Designing a minibinder for 5-hydroxyisourate hydrolase

The starting design is an 86-residue minibinder that lays its β-sheet against the strands and loops of 5-hydroxyisourate hydrolase from Alphaproteobacteria. All structures and effects on binding described here come from computational prediction, not laboratory measurement.

Target sequence: MAGFLTTHVLDTARGCPAEGLKIDLYRIEGKERIHLRSLTTNDDGRTDEQILPEGEFATGTYELVFHAGGYLRATGQAGADPLFLDEVPLRFGMSEADSHYHVPLLLSPYGYSTYRGS

Starting binder: GKEKLEKLKELLKKYADYIRVSKDGNSLTLFNKEKGFVIDIMAYDGEFHIYFVSKEELLKFFKVKIEEESAEEIAEKILKAMKELL

Computed backbone of the complex, before any changes:
Amino acid sequence: MAGFLTTHVLDTARGCPAEGLKIDLYRIEGKERIHLRSLTTNDDGRTDEQILPEGEFATGTYELVFHAGGYLRATGQAGADPLFLDEVPLRFGMSEADSHYHVPLLLSPYGYSTYRGS
Amino acid sequence: GKEKLEKLKELLKKYADYIRVSKDGNSLTLFNKEKGFVIDIMAYDGEFHIYFVSKEELLKFFKVKIEEESAEEIAEKILKAMKELL
Repeated sequence: MAGFLTTHVLDTARGCPAEGLKIDLYRIEGKERIHLRSLTTNDDGRTDEQILPEGEFATGTYELVFHAGGYLRATGQAGADPLFLDEVPLRFGMSEADSHYHVPLLLSPYGYSTYRGS
Repeated sequence: GKEKLEKLKELLKKYADYIRVSKDGNSLTLFNKEKGFVIDIMAYDGEFHIYFVSKEELLKFFKVKIEEESAEEIAEKILKAMKELL
């Protein structure tokens, strides 16, 4: 069984999932940053499809870019330009070919965090 | 699991400023803004994966087998963790 990648974007300032937040997925190969997919979060703060589906999963180094600035502006949380958090990159490794990787983002205008349970 | 998550929602809603079972019935998200925590629950492969997050930090993660525990038993585990961690 192949692995897969999912996310969940949570707006900790408003206390709700972050709907309508754009996400880009890249694969990192040496110095190259190869764009794989673009997705937008649904009203649960998740994506309707897996970010990296089982049929496309490969181990390696990846980067998720969360377009927080667009979301913060759309929800009335934007401060002065340039925004403190505009693009939030998370680079991580996936070394287990048959694991579920869940890489969430907790977001507020001046802070973010991510975590992995397993 | 959607029915069990809806039951869990009812048992936990008094601790939440926001609580929702997803449209696909596979997850539950709970925010308590006053105390600054999130509980995120996702159903995978016959298990609920339960995350306790305070502001910027994962405080606890555990799994329960959906068919082996009642909603009341799961709620008790969650409430115990809340009292110990938050």

At the center, binder Asp40 hydrogen-bonds to target His8 and forms a salt bridge with target Arg46. Binder Phe31 covers target Leu10, Gly15 and Cys16, while binder Arg20 and Lys23 pair with target Asp43. Binder Tyr44 rests on target Phe4 and His100, and binder Tyr51, Val53 and Leu58 gather around target Tyr115.

Each mutant is made from the best design so far, called the reference. Below, residues belong to the binder unless assigned to the target.

1. Problem: Say whether Ser22Ala with Phe31Met hurts or helps binding. Solution: The pair is predicted to help, and this mutant becomes the reference. Ala22 only grazes target Asp44, as serine does. On strand 2, Met31 covers the same target patch as phenylalanine, and Val38 now reaches target Leu10. Flexible methionine may fit this patch more easily, though neither mutation is tested alone.

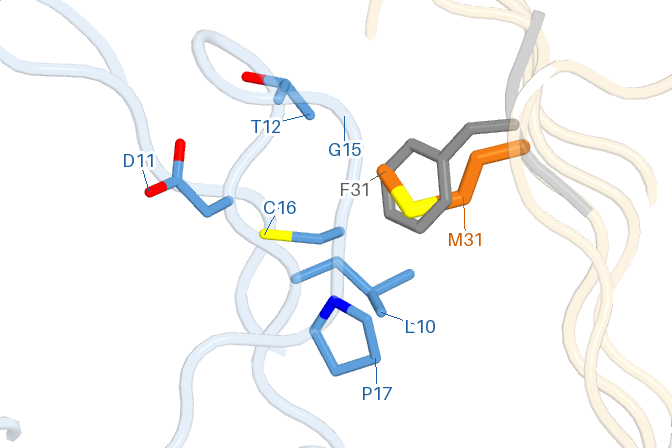
Phe31Met beside target Leu10, Gly15 and Cys16, with the old side chain gray, the new one orange and target residues blue. Each close-up shows one of several predicted models, with close polar atoms joined by dashes; some don't hold up in repeat predictions, and the text doesn't count them.

2. Problem: What happens to binding when the binder carries His49Lys and Tyr51Asp? Solution: Predicted binding stays level, so the reference stands. On strand 4, Lys49 reaches target His100 and Ser118, where histidine has no lasting contact. Asp51 trades target Tyr115 for target Gly117 and Ser118, and Leu58 also leaves that tyrosine. New hydrogen bonds may merely offset lost packing.

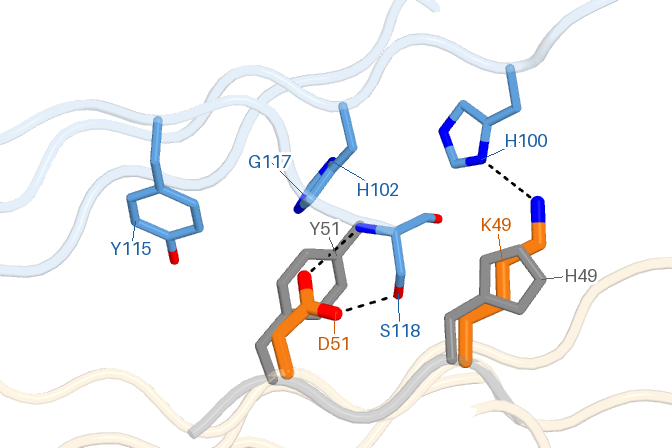
Tyr51Asp and His49Lys near target His100, Tyr115 and Ser118.

3. Problem: Should the mutant with Asp40Glu and Phe61Gln bind worse than the reference? Solution: Yes, it is predicted to bind worse. On strand 3, Glu40 keeps aspartate's partners and adds hydrogen bonds to target His102 and Tyr115. On strand 5, Gln61 replaces ring packing with a hydrogen bond to target Ser118, while Tyr51 slips off target Tyr115. Extra hydrogen bonds do not guarantee a better design.

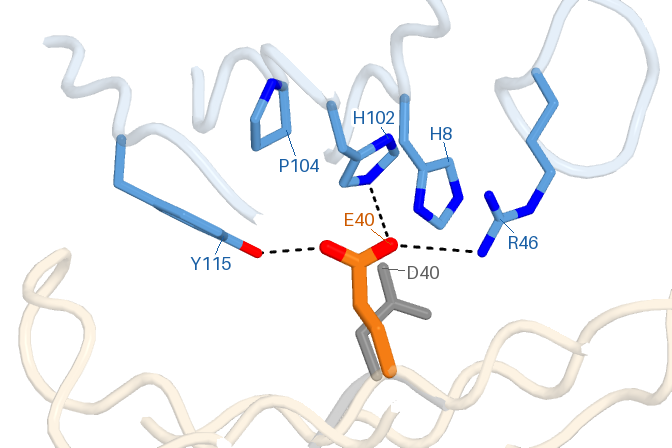
Asp40Glu among target His8, Arg46, His102 and Tyr115.

4. Problem: Say whether Arg20Asn with Glu56Leu hurts or helps. Solution: The pair hurts predicted binding greatly. On strand 1, Asn20 exchanges salt bridges to target Asp43 and Asp44 for a hydrogen bond to the latter. Loop residue Leu56 touches more surface than glutamate, but the binder shifts and Asp40 loses its bond to target His8. Lost charge pairing may outweigh the added packing.

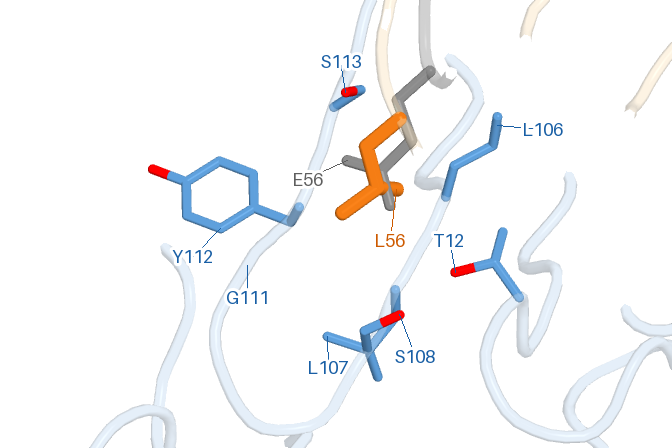
Glu56Leu near target Thr12, Leu106, Tyr112 and Ser113.

5. Problem: What happens to binding with Met31Gln and Glu56Arg? Solution: Predicted binding deteriorates sharply. Gln31 retains methionine's contacts and bonds to the backbone of target Cys16, while Arg56 adds contacts with target Ser108, Gly111 and Tyr112. The contacts do not explain the drop, although burying a polar amide against target Leu10 could be costly.

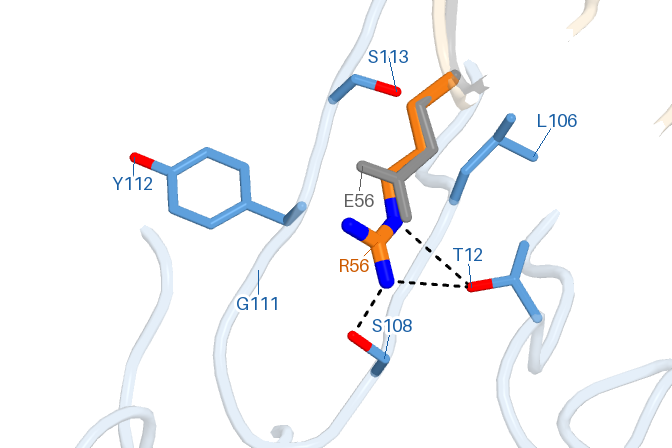
Glu56Arg near target Leu106, Ser108, Tyr112 and Ser113.

6. Problem: Should the mutant with Lys23His, Ser27Glu, Tyr44Gln and Val53Phe bind worse than the reference? Solution: No, it is predicted to bind about equally, and it is not kept. In a shifted pose, His23 leaves target Asp43 for target Thr6, Arg46, His100 and His102, and Glu27 forms a salt bridge with that arginine. Gln44 abandons target Phe4 and His100 for target Ser118, while Phe53 adds target Leu106. Gains and losses appear to cancel.

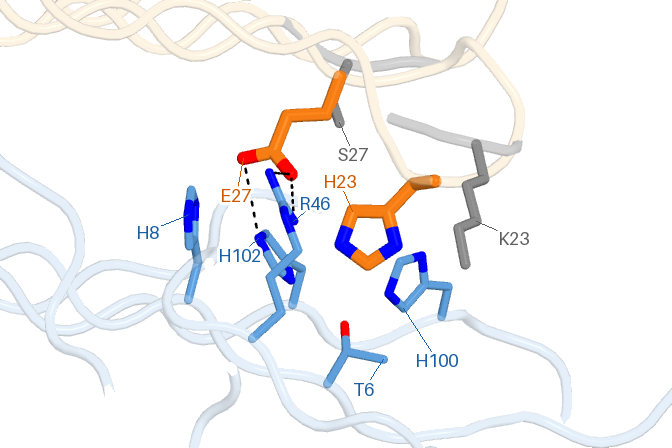
Lys23His and Ser27Glu near target Arg46 and His102, with the old binder laid onto the new pose.

7. Problem: Say whether Tyr18Phe with Lys33Ala hurts or helps. Solution: The pair is predicted to hurt binding. On strand 1, Phe18 keeps target Pro17 but loses target Cys16. Loop residue Ala33 gives up lysine's hydrogen bond to the backbone of target Ala13 and its packing along target Arg14 and Gly15. Both trimmed side chains plausibly loosen the hold on this stretch.

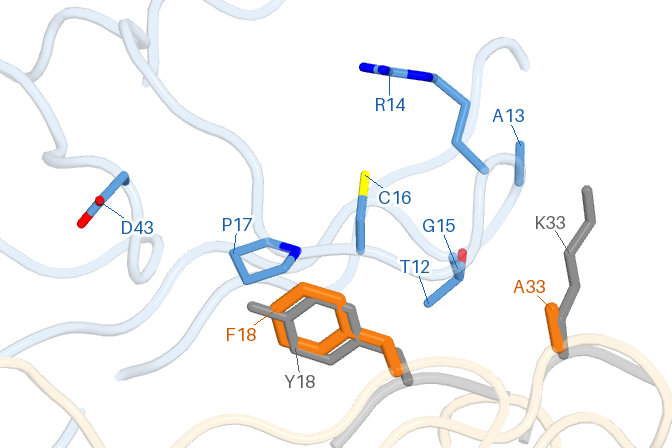
Tyr18Phe and Lys33Ala along target Thr12 through Pro17.

8. Problem: What happens to binding with Tyr18Met and Glu56Tyr? Solution: Modelled binding deteriorates greatly. Met18 stays against target Pro17 but loses target Cys16. Tyr56 loses glutamate's contact with target Leu106 and the backbone hydrogen bond to target Ser113. The bulky ring may suit this loop poorly, but either mutation could be responsible.

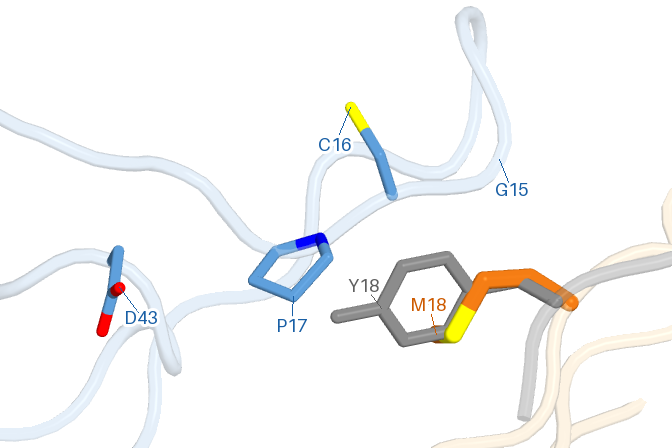
Tyr18Met beside target Cys16 and Pro17.

9. Problem: Should the mutant with Asp17Thr, His49Lys and Phe61Gln bind worse than the reference? Solution: No, it is predicted to bind better and becomes the reference. Thr17 makes no lasting contact. Lys49 gains hydrogen bonds to target His100 and Ser118, and Gln61 bonds to that serine in place of ring packing. Polar donors plausibly suit the end of the target chain. Both appear earlier without a net gain, so the accompanying mutations seem to matter.

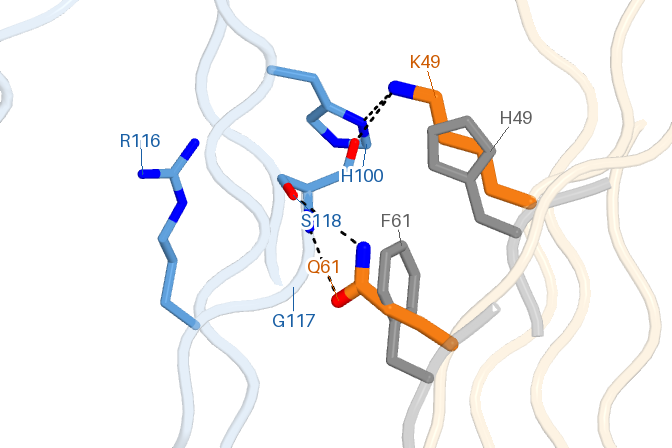
Phe61Gln and His49Lys near target His100, Gly117 and Ser118.

10. Problem: Say whether combining Lys33Gln, Lys49His and Tyr51Asp hurts or helps. Solution: Neither, by prediction, so the reference stays. Gln33 preserves the bond to the backbone of target Ala13 and adds one to target Thr12. His49 loses lysine's hydrogen bonds, but Asp51 now bonds to target Ser118, and Tyr44 to target His100 and Ser118. These neighbors may compensate.

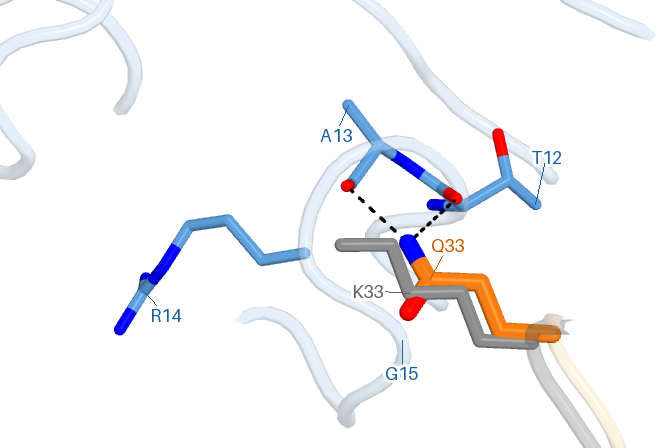
Lys33Gln beside target Thr12, Ala13, Arg14 and Gly15.

11. Problem: What happens to binding with Lys33Val, Asp40Tyr, Met42Asn and Leu58Val? Solution: Predicted binding falls steeply. Tyr40 gains packing but forfeits the salt bridge to target Arg46, and its strand neighbor Asn42 no longer covers target Arg46 and His102. Val33 loses the bond to target Ala13, while Val58 still meets target Tyr115. Leaving the target's central arginine unpaired is a likely contributor.

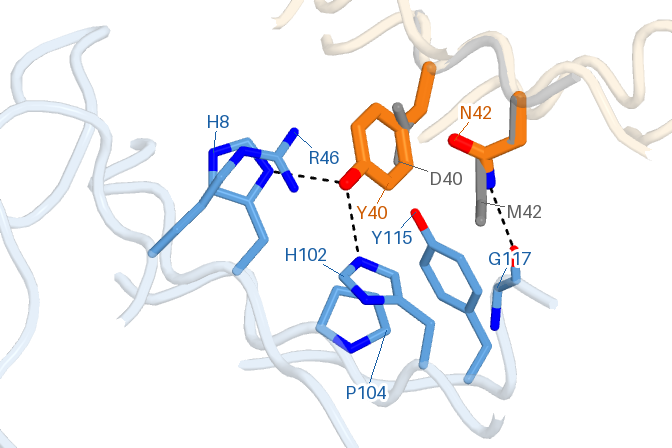
Asp40Tyr and Met42Asn near target His8, Arg46 and His102, with the old binder laid onto the new pose.

12. Problem: Should the mutant with Asp40Glu, Ile41Val and Glu56Ser bind worse than the reference? Solution: No, computed binding is about the same, and the reference holds. Glu40 keeps the salt bridge and adds bonds to target His102 and Tyr115. Val41 loses only a glancing touch on target Arg46. Ser56 sheds packing but still bonds to target Ser113. Retaining these polar links may make the combination tolerable.

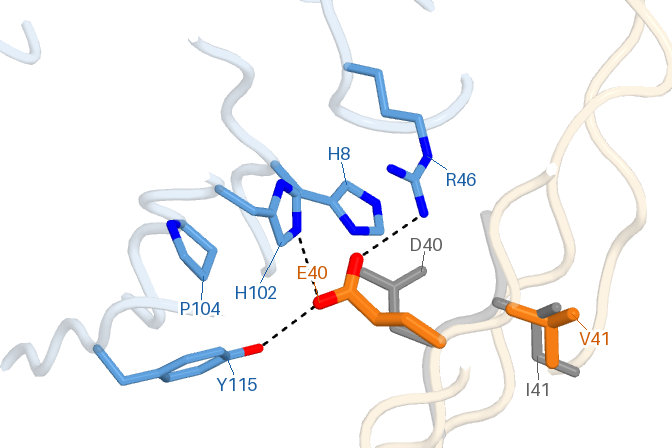
Asp40Glu and Ile41Val near target His8, Arg46 and His102.

13. Problem: Say whether combining Ala22Lys, Thr29Phe, Met42Leu and Tyr44Lys hurts or helps. Solution: It hurts predicted binding severely. The mutant cannot be placed reliably, so its contacts are unknown. In the reference, Ala22 meets target Asp44, Thr29 and Met42 both touch target Arg46, and Tyr44 lies on target Phe4. A large ring at position 29 might crowd the center, but no cause is isolated.

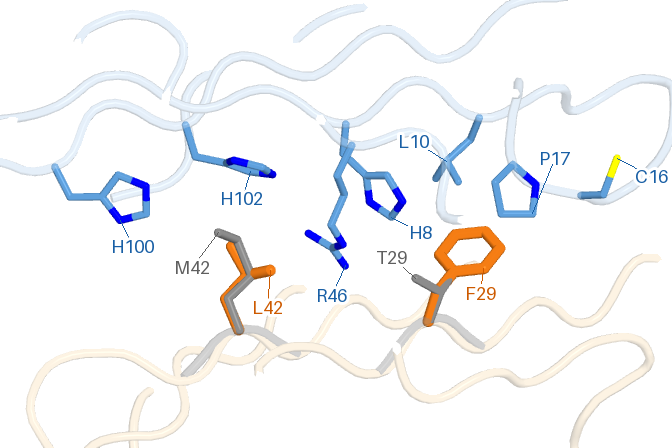
Met42Leu and Thr29Phe near target His8, Arg46 and His102, with the mutant laid onto the earlier design's pose.

14. Problem: What happens to binding with Leu30Val, Val38Ser, Glu47Lys and Lys55Asp? Solution: Predicted binding improves, and all four mutations enter the reference. Unlike lysine, loop residue Asp55 sits against target Thr12 and bonds through its backbone to target Ser113. Ser38 eases away from target Leu10, positions 30 and 47 remain out of contact, and Asp40 gains a bond to target His102. The new loop contacts may help, though the credit cannot be divided.

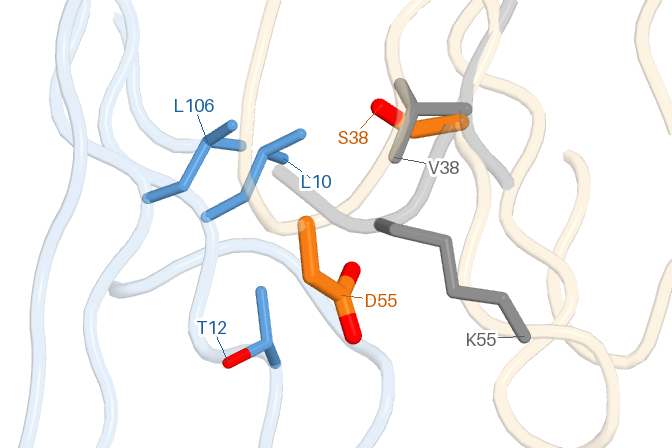
Lys55Asp and Val38Ser near target Leu10, Thr12 and Leu106.

15. Problem: Should the mutant with Asp40Tyr, Tyr44Ser and Gln61Asp bind worse than the reference? Solution: Yes, it is predicted to bind far worse. No trustworthy arrangement emerges, leaving only the old contacts as a guide. The mutations remove the acid paired with target Arg46, the ring on target Phe4 and His100, and the amide bonded to target Ser118. Any of these losses could matter.

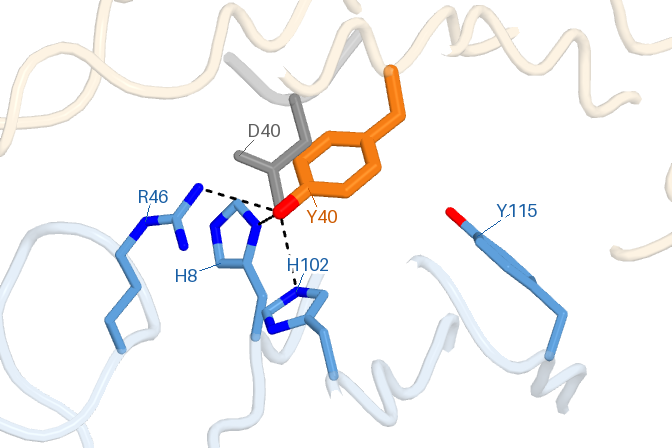
Asp40Tyr among target His8, Arg46, His102 and Tyr115.

16. Problem: Say whether combining Ser27Asn, Leu28Ser, Tyr44Lys and Leu58Gln hurts or helps. Solution: It hurts modelled binding greatly. Asn27 and the Ser28 backbone gain hydrogen bonds to target Arg46. However, Lys44 keeps target Phe4 without target His100, and Gln58 leaves target Tyr115. Replacing ring and hydrophobic surfaces with polar groups probably costs more than the new bonds repay.

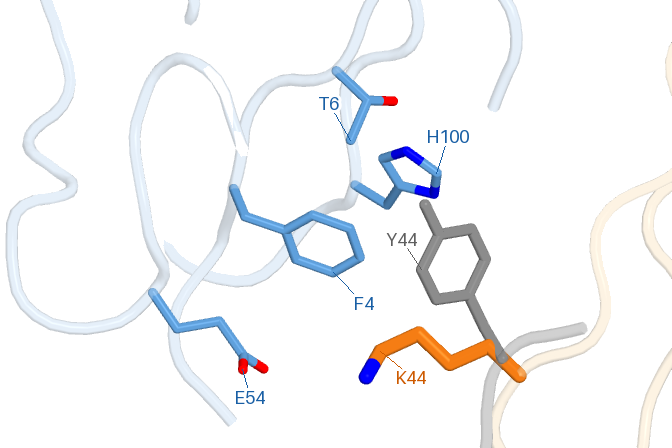
Tyr44Lys near target Phe4, Thr6 and His100.

17. Problem: What happens to binding with Lys7Gln and Asp40Glu? Solution: Predicted binding deteriorates sharply. Position 7, on helix 1, has no stable target contact either way. Glu40 holds target His8 and Arg46 but loses target His102, while Ser27 and Thr29 lose contacts with target Arg46. The longer acid may unsettle the center, though its tolerance in mutant 12 suggests that context matters.

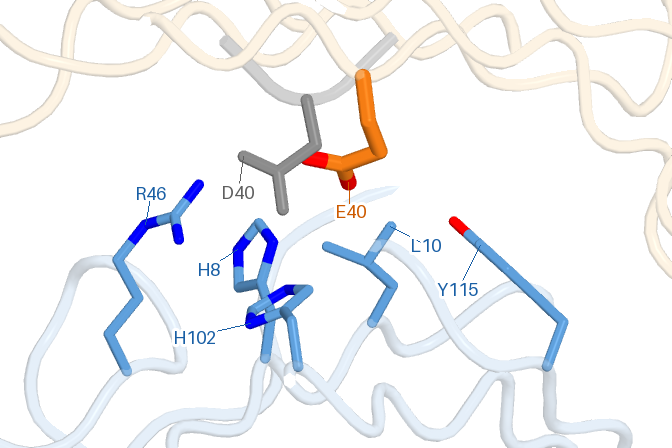
Asp40Glu near target His8, Leu10, Arg46 and His102.

18. Problem: Should the mutant with Asp40Glu, Lys49Glu, Tyr51Asp and Glu56Ser bind worse than the reference? Solution: Yes, weaker binding is expected. Glu40 keeps aspartate's partners, and Ser56 gains a backbone bond to target Ser113. Glu49 loses lysine's bonds to target His100 and Ser118, and Asp51 loses the ring's contact with target His102 and Gly117. Clustering acids on the sheet may add repulsion.

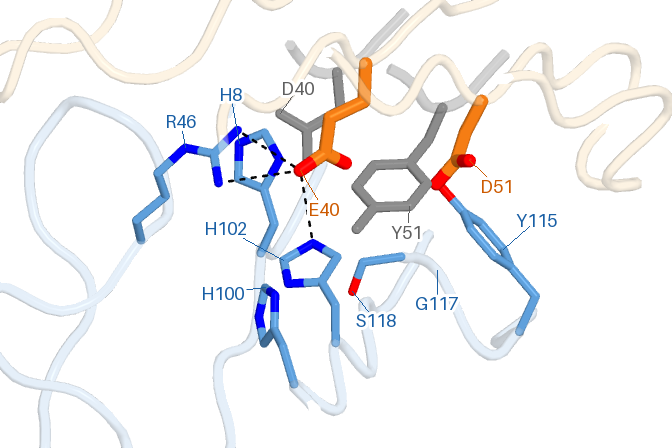
Asp40Glu and Tyr51Asp near target Arg46, His102 and Tyr115.

19. Problem: Say whether combining Arg20His, Met31Asn and Glu56Leu hurts or helps. Solution: It hurts predicted binding greatly. His20 hydrogen-bonds to target Asp43, but the salt bridges from positions 20 and 23 disappear. Asn31 withdraws from target Leu10 and Cys16, and Leu56, like the glutamate it replaces, only skims the surface. Lost charge pairing and hydrophobic cover probably both contribute.

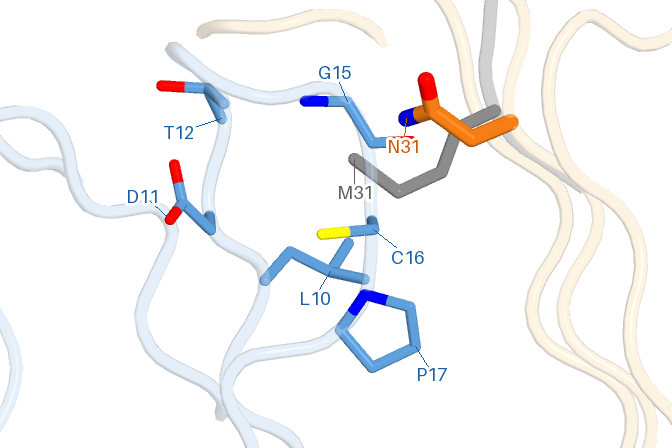
Met31Asn beside target Leu10, Gly15 and Cys16.

The best design overall is mutant 14, which has a confidently modelled interface and is predicted to bind far better than the start. It carries Asp17Thr, Ser22Ala, Leu30Val, Phe31Met, Val38Ser, Glu47Lys, His49Lys, Lys55Asp and Phe61Gln.

Final binder: GKEKLEKLKELLKKYATYIRVAKDGNSLTVMNKEKGFSIDIMAYDGKFKIYFVSDEELLKQFKVKIEEESAEEIAEKILKAMKELL

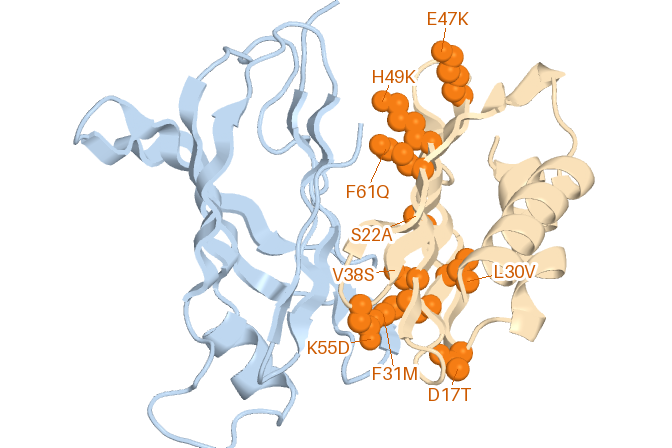
The final complex, with the target pale blue, the binder pale orange and side chains that differ from the start as orange spheres.

Because the mutations come in groups, what this target wants at each position is an inference. At the center, the predictions favor a short acid, Asp40, facing target His8, Arg46 and His102, flanked by Thr29 and Met42. Around it they favor hydrophobic or aromatic cover: Met31 on target Leu10 and Cys16, Tyr18 on target Cys16 and Pro17, Tyr44 on target Phe4 and His100, and Val53 and Leu58 on target Tyr115. Tyr51 joins that last group, though aspartate there is sometimes tolerated.

At the rim, they favor Arg20 beside target Asp43, a long hydrogen-bond donor at position 33 for the backbone of target Ala13, Lys49 and Gln61 toward target Ser118, and Asp55 against target Thr12.

The predictions disfavor designs with tyrosine at position 40, usually those with glutamate there, and those with a polar amide at 31, a small nonpolar residue at 33, or lysine or serine at 44. Designs that replace Tyr18 or Arg20, or put leucine, arginine or tyrosine at 56, also fare poorly, even when they gain contacts.